Q: The target is a D-lactate dehydratase from leotiomyceta, possibly a single domain of it: MAPKILFVLTSHNKLGNLDKPTGWYLPELAHPYHVLHSKADITVASPAGGESPLDPASIEASKDDTVSQDFLKNNESVWKTTQKLDSFLGKANDFDAIFYVGGHGPMFDLVDSPTSQQLIKEFWEAGKIVSAVCHAPAVFYDVKLSDGSLLVAGKEVTAFTNEEEEQVGLTKAVPFLPEDALQKASGGKFVKTQPWGEKVVVQGKLITGQNPASATGVGEAIAKALGV

The starting binder is a nanobody: QLQLVESGGGLVQAGGSLRLSCTASGFTTVMGWFRQGPGKEREFVASIDFLFALIYYADSVKGRFTISRDNAKNTLYLQMNSLKSEDTAVYYCATGRNGHDTGMKESDVDYWGKGTRVTVSS

A model of the two together, with the target as the first chain:
């Protein structure tokens, strides 16, 4: 049987207090989907269900990325008809992996969602792959396991870096910085490469990617971990 | 070392248009335009980032100038319409970082081009 993967998208579309739309980042869904869709059954959820907000800036930024543009043209149902996230509580054993898609949106709904935190705990404690890219690894920072320990404690992890956020001028727009939160929660094990460079970290069943350039690599690491 | 090469400057009548280009020799995230008019300090004009399409304009050019970029060619553009005599300046391409919810500050520039001259005649 093909492995089953739950993809999680944000339902949040406003970039902090700025008059600027946001959401999930196009290549960070499109490239993992491109890698995985022929190898696994993909189910897509968001906190609100239904259409998950695509960050419109990511469309323009990805104009020359044929994988992303093909995905946008031919796979609208993947992100326009998502299931409600809370419907997956208690269902981790139906899946082999969970993957959180990045963008700024997750920083405003998923990082402090008790539903998301419980779902990540359930997937981890059921022995499933837990993965995210860009800002989305921040959703792991405060996930506590049944023994009271943090999920990321003692594990190498990556995410969108402080320098990357500062370069684009959005440090003050997010409620906290993923690098700072994960460095603290992991006990000093945040790992990174130069801004905009590809970085994928595999730490047992925890798989994280730094930025949009890491999206294909995260998809490939998930496929490898699933044996497909 | 990153190189920035501007082109497209020239002489134009007031009310006219020009399009400036700047080609970068390598990957950049935020690019922008500054200008320095006769006897004036260099001032910010516009900036755009590659990943999030954050665009900022100086108030003096909003509605008249449009910044864009061609990521495949590492090329930045400034379409300047409805030009005024006060737009006369040397225009510099720059790369660096945006300020927090603002465009680039001169102190945030990592690399400068050599500039291209724009003269707007009355």
């Amino acid at each position: 049987m093909a492995p089953k993967i739950l993809f999680v998208l944000t339902s949040h579309n406003k970039l902090g207090n700025l008059d600027k739309p946001t959401g999930w980042y196009l290549p960070e869904l499109a490239h993992p989907y491109h890698v995985l869709h022929s190898k696994a059954d993909i189910t897509v959820a968001s906190p609100a269900g239904g259409e998950s907000p695509l960050d419109p800036a990511s469309i323009e930024a990805s104009k020359d990325d044929t994988v992303s543009q093909d995905f946008l043209k031919n796979n609208e149902s993947v992100w326009k008809t998502t299931q409600k996230l809370d419907s997956f509580l208690g269902k981790a054993n139906d899946f082999d992996a969970i993957f959180y898609v990045g963008g700024h949106g997750p920083m405003f709904d998923l990082v402090d969602s008790p539903t998301s935190q419980q779902l990540i705990k359930e997937f981890w404690e059921a022995g499933k792959i837990v993965s995210a890219v860009c800002h989305a690894p921040a959703v792991f920072y405060d996930v506590k396991l049944s023994d009271g320990s943090l999920l990321v404690a003692g594990k190498e992890v990556t995410a969108f870096t402080n320098e990357e956020e500062e370069q684009v001028g959005l440090t003050k727009a997010v409620p906290f910085l993923p690098e700072d939160a994960l460095q603290k929660a992991s006990g000093g094990k945040f790992v990174k490469t130069q801004p905009w460079g590809e970085k994928v970290v595999v730490q047992g069943k925890l798989i994280t990617g730094q930025n949009p350039a890491s999206a294909t690599g995260v998809g490939e690491a998930i496929a490898k971990a699933l044996g497909v | 070392q990153l190189q920035l090469v501007e082109s497209g400057g020239g002489l134009v009548q007031a009310g006219g248009s020009l399009r400036l280009s700047c080609t970068a020799s390598g990957f950049t995230t935020v690019m922008g335009w500054f200008r320095q008019g006769p006897g004036k300090e260099r001032e910010f004009v516009a900036s755009i980032d590659f990943l999030f399409a954050l665009i900022y304009y100086a108030d003096s050019v909003k509605g008249r100038f449009t910044i864009s970029r061609d990521n495949a060619k590492n090329t930045l553009y400034l379409q300047m319409n409805s030009l005024k005599s006060e737009d006369t300046a040397v225009y510099y391409c720059a790369t660096g970082r945006n300020g927090h919810d603002t465009g680039m500050k001169e102190s945030d520039v990592d690399y400068w081009g050599k500039g291209t001259r724009v003269t707007v005649s009355s």

How does it sit on the target?

A: Every structure and change in binding here is predicted, not measured. Numbering is sequential along each chain, not by an antibody scheme.

The binder's Phe27, Thr29 and Leu51 gather around target Trp196, while its Phe52 rests against target Tyr25, His104, Phe160 and Val168. Binder residues 97 to 101 run along the target's 166 to 172 stretch, forming two backbone-to-backbone hydrogen bonds. This is our initial parent, the design to beat.

Q: Is Asp49Leu + Leu51Arg expected to increase the binder's affinity?

A: No; a large decrease is expected. In the parent, Asp49 grazes target Val168, and Leu51 lies against target Trp196 with a backbone hydrogen bond to target Tyr25. The mutant cannot be placed reliably. Arginine may suit those aromatic neighbours poorly, but either mutation could be responsible.

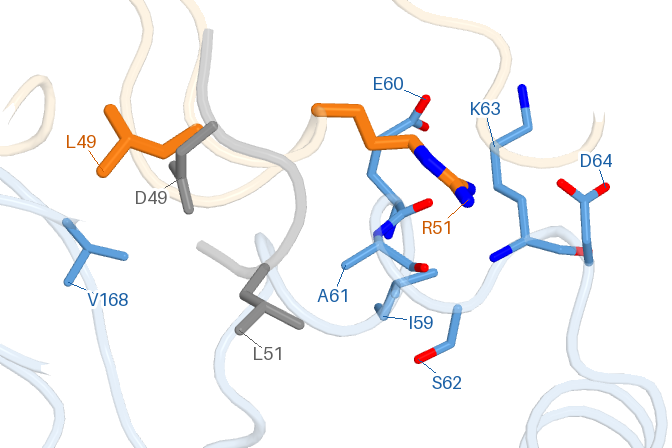
Asp49Leu + Leu51Arg is overlaid on the parent's pose near target Glu60, Asp64 and Val168, with old side chains gray, new ones orange and target residues blue. Only one of the repeated predictions is pictured each time, with dashes for its possible hydrogen bonds; some don't hold up in repeat predictions, and the text doesn't count them.

Q: Does Asp49Phe + Gly99Ala cost us any binding?

A: Yes, a loss is predicted. The original residues only brush target Val168 and Gly169, respectively. Both replacements add bulk, so crowding is possible, though there is no dependable pose to show it.

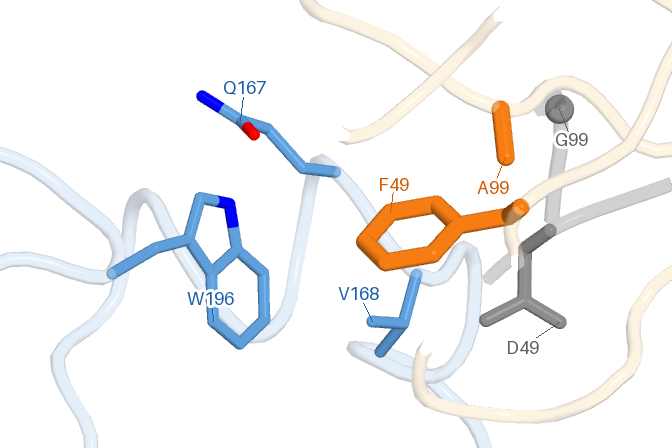
Asp49Phe + Gly99Ala is shown with target Gln167, Val168 and Trp196.

Q: After Leu54Phe, does the binder attach better?

A: No, it is modelled to attach less well. Leucine fits against target Lys20 and Leu170. The mutant's placement is uncertain, but a rigid ring may fit there less easily than a smaller, branched chain.

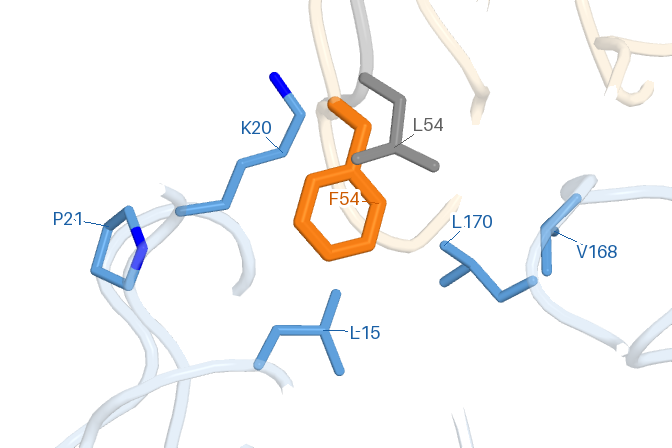
Leu54Phe appears beside target Lys20, Val168 and Leu170.

Q: Does Phe50Trp + Gly99Asn make this a weaker binder?

A: Yes, weaker by prediction. The parent's Phe50 hardly reaches target Ala61, and its Gly99 skims target Gly169. Enlarging them yields no trustworthy pose, so contacts cannot explain the loss.

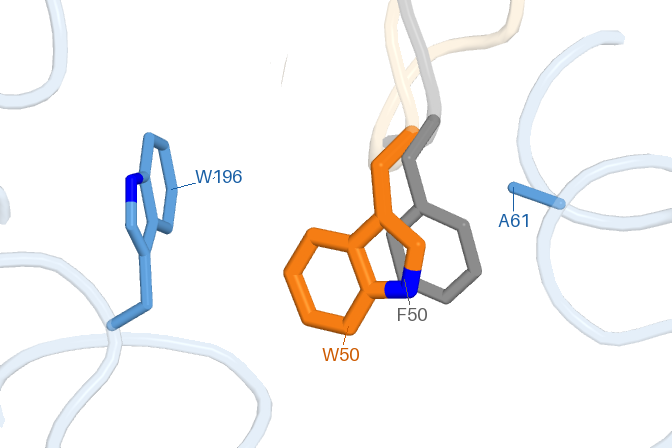
Phe50Trp is drawn with target Ala61 and Trp196.

Q: Does His100Thr + Asp101His weaken binding?

A: Yes, predicted binding falls sharply. The parent's His100 hydrogen-bonds to target Glu166 and touches target Gly169 and Lys172. Its Asp101 meets target Leu18 and pairs backbones with Gly169. Changing both may unsettle this loop, although the new contacts are unclear.

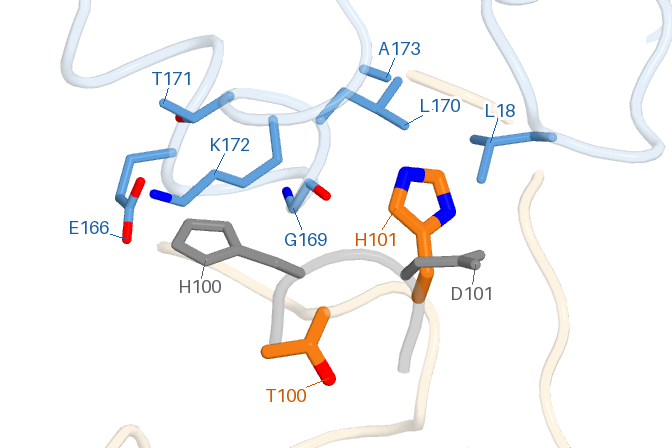
His100Thr + Asp101His is overlaid on the parent's pose near target Leu18, Glu166, Gly169 and Lys172.

Q: Is Phe50Ser + Asn98Leu expected to increase affinity?

A: Yes, a large increase is expected, and this mutant becomes the parent. Leu98 keeps asparagine's backbone hydrogen bond with target Gln167 and adds packing against target Val168, which binder Leu54 now reaches too. Ser50, like phenylalanine, only grazes target Ala61, and binder Ala72 loses a backbone hydrogen bond to target Asp64. Covering the nonpolar valine plausibly helps, but the two mutations' contributions cannot be separated.

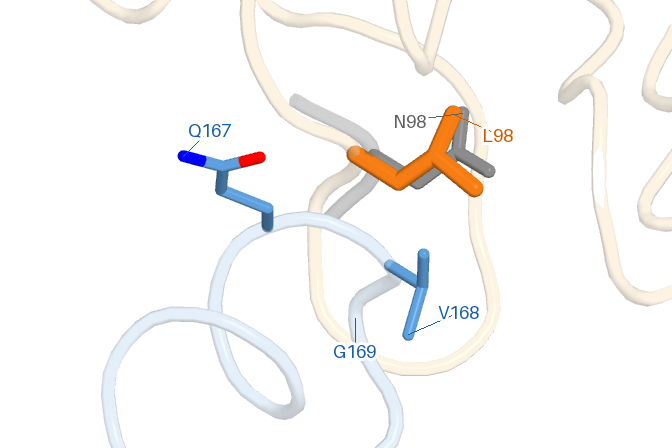
Asn98Leu is shown with target Gln167, Val168 and Gly169.

Q: Does Phe52Ser + Leu98Met cost us anything?

A: Yes, much of the predicted binding is lost, and no reliable pose emerges. Small, polar serine probably cannot replace the ring's contacts with target Tyr25, His104, Phe160 and Val168. Flexible methionine may also cover Val168 less well than leucine.

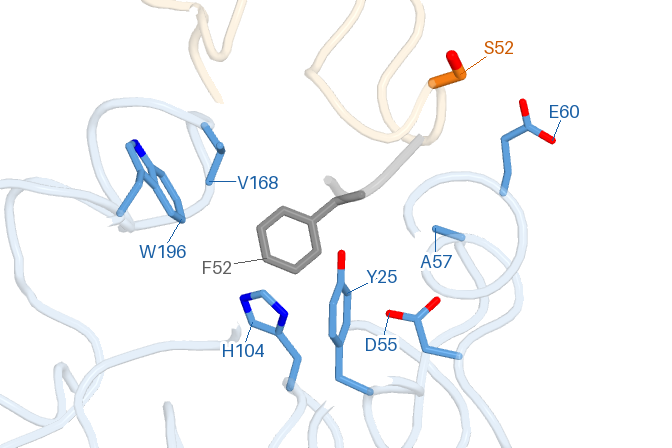
Phe52Ser is overlaid on the parent's pose near target Tyr25, His104 and Val168.

Q: Does the binder attach better after Ala53Leu?

A: No, it is predicted to attach about as before. Alanine touches target Ala57, and leucine also reaches target Glu60. There seems to be room, but the extra contact brings no clear benefit, so the parent stays.

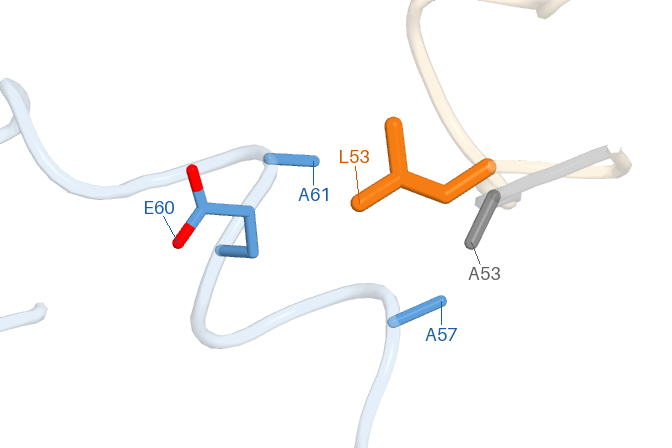
Ala53Leu appears beside target Ala57, Glu60 and Ala61.

Q: I wonder whether Ser50Val + Phe52Tyr makes a weaker binder.

A: Yes, a far weaker one is predicted, with no clear placement. The parent's Ser50 scarcely meets the target, whereas its Phe52 is well surrounded. Tyrosine's hydroxyl may be hard to accommodate there, though valine could share the blame.

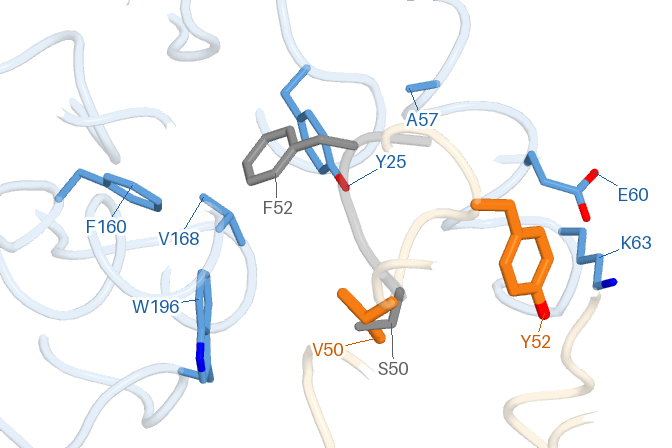
Ser50Val + Phe52Tyr is overlaid on the parent's pose near target Tyr25, Glu60, Phe160 and Val168.

Q: Does Thr29Pro + Ala53Leu weaken binding?

A: No, it strengthens predicted binding, and both mutations join the parent. Pro29 gives up threonine's hydrogen bond to target Trp196 but still lies against it, while Leu53 again contacts target Ala57 and Glu60. Since Ala53Leu alone changes little, proline probably drives the gain, perhaps by stiffening its loop against the tryptophan.

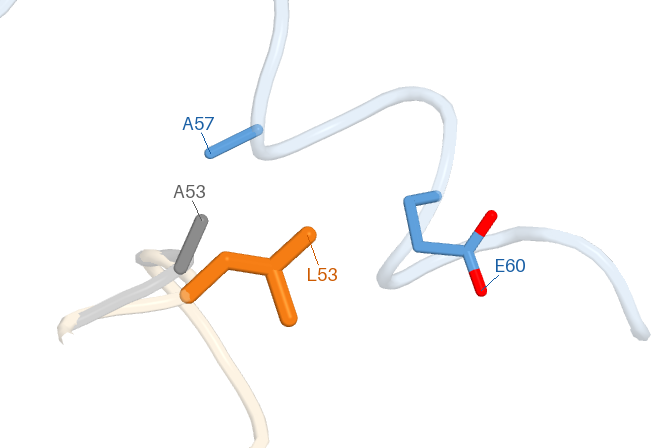
Ala53Leu is drawn with target Ala57 and Glu60.

Q: Is His100Phe expected to raise affinity?

A: Yes, an increase is expected, making this the new parent. At this stage histidine contacts only target Lys172, whereas phenylalanine also reaches target Leu18 and Ala173. That broader nonpolar contact apparently outweighs packing lost between binder Leu53 and target Glu60, and between binder Arg97 and target Glu166.

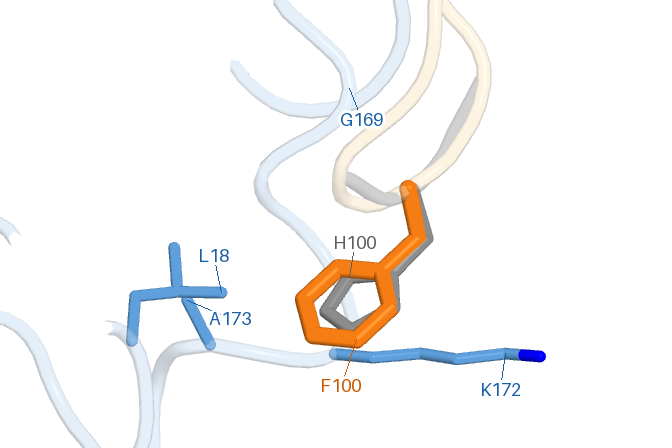
His100Phe is shown with target Leu18, Lys172 and Ala173.

Q: Does Leu51Ile cost us any binding?

A: No cost; predicted binding holds, and the parent stays. Isoleucine keeps the contact with target Trp196 and the backbone hydrogen bond to target Tyr25, and adds packing against that tyrosine. Binder Leu53 trades target Ala57 for Glu60 and Ala61. Meanwhile, binder Phe52 loses a backbone hydrogen bond to target Lys20, and binder Leu54 leaves target Val168. These shifts seem to cancel.

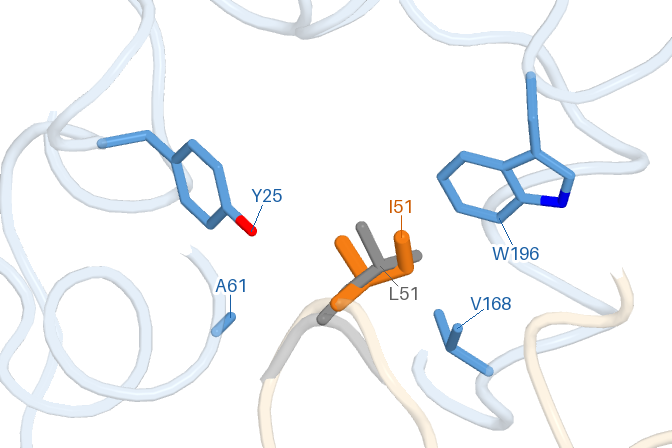
Leu51Ile appears with target Tyr25, Ala61, Val168 and Trp196.

Q: After Asp49Asn + Gly99Thr, does the binder attach better?

A: No, it is modelled to attach far less well. Where aspartate only brushes target Val168, Asn49 presses against it and hydrogen-bonds to its backbone. Thr99 makes no lasting contact, losing glycine's faint touch on target Gly169. Binder Val30, Leu53 and Arg97 gain contacts, but binder Leu54 and Leu98 both lose Val168, and binder Phe52 loses target Phe160. The new contacts may displace more valuable hydrophobic ones.

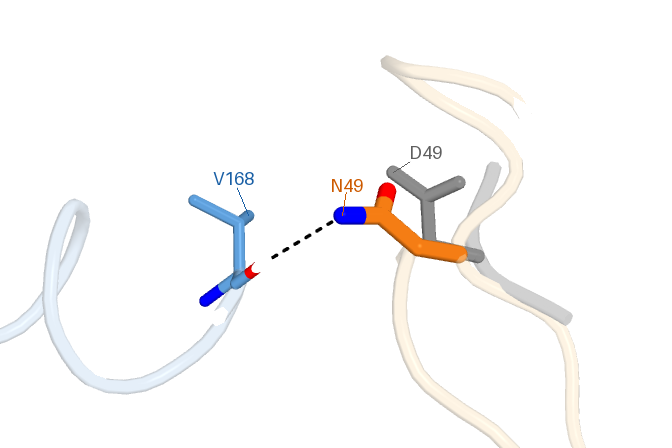
Asp49Asn is drawn beside target Val168.

Q: Does Leu54Phe make the current parent a weaker binder?

A: Yes, much weaker in the prediction. Leucine now touches target Val168 as well as Lys20 and Leu170. Phenylalanine again gives no convincing pose, suggesting that shape matters here as well as hydrophobicity.

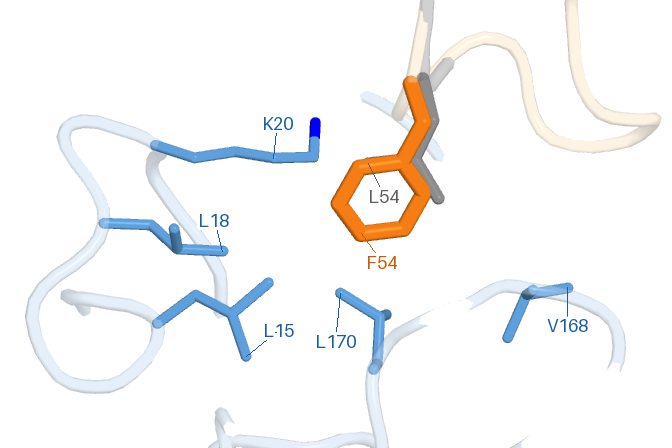
Leu54Phe is overlaid on the parent's pose near target Lys20, Val168 and Leu170.

Q: Does Phe52Tyr + Phe100Asp weaken binding?

A: Yes, computed binding drops steeply, leaving the pose uncertain. Tyrosine adds a hydroxyl to a ring surrounded by target Tyr25, His104, Phe160, Val168 and Leu170. Aspartate puts a charge where phenylalanine covers target Leu18, Lys172 and Ala173. Either could disrupt largely nonpolar packing.

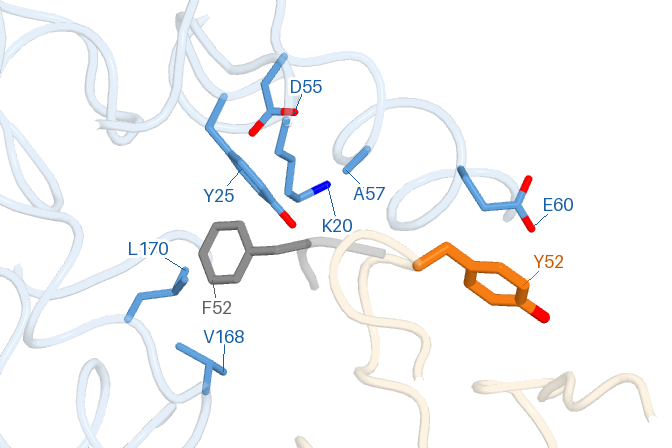
Phe52Tyr is overlaid on the parent's pose near target Lys20, Tyr25, Val168 and Leu170.

Q: Which design ranks highest overall?

A: The one carrying Thr29Pro + Phe50Ser + Ala53Leu + Asn98Leu + His100Phe. It has a confidently modelled interface and is predicted to bind far better than the start. Its sequence is: QLQLVESGGGLVQAGGSLRLSCTASGFTPVMGWFRQGPGKEREFVASIDSLFLLIYYADSVKGRFTISRDNAKNTLYLQMNSLKSEDTAVYYCATGRLGFDTGMKESDVDYWGKGTRVTVSS

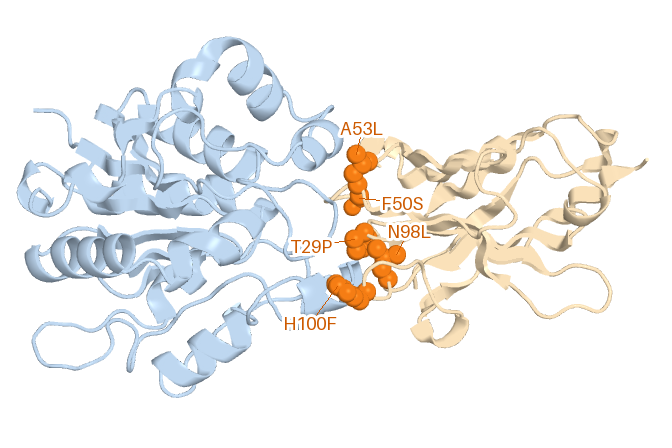
The whole complex shows the target in pale blue and the binder in pale orange, with side chains that differ from the start as orange spheres.

Q: What does this target want from a binder?

A: The predictions favor closely fitted nonpolar side chains around target Val168: phenylalanine at binder position 52 and leucines at 54 and 98. They also favor phenylalanine at 100, against target Leu18, Lys172 and Ala173. Target Trp196 is covered by the binder's Phe27, Pro29 and either leucine or isoleucine at 51. Backbone hydrogen bonds and salt bridges from binder Arg97 to target Glu163 and Glu166 complete the interface, while binder position 53 accepts alanine or leucine.

The predictions argue against phenylalanine at binder position 54. Every mutant that replaces the binder's Asp49, enlarges its Gly99 or makes its Phe52 more polar also fares worse, though each of those warnings rests on paired mutations.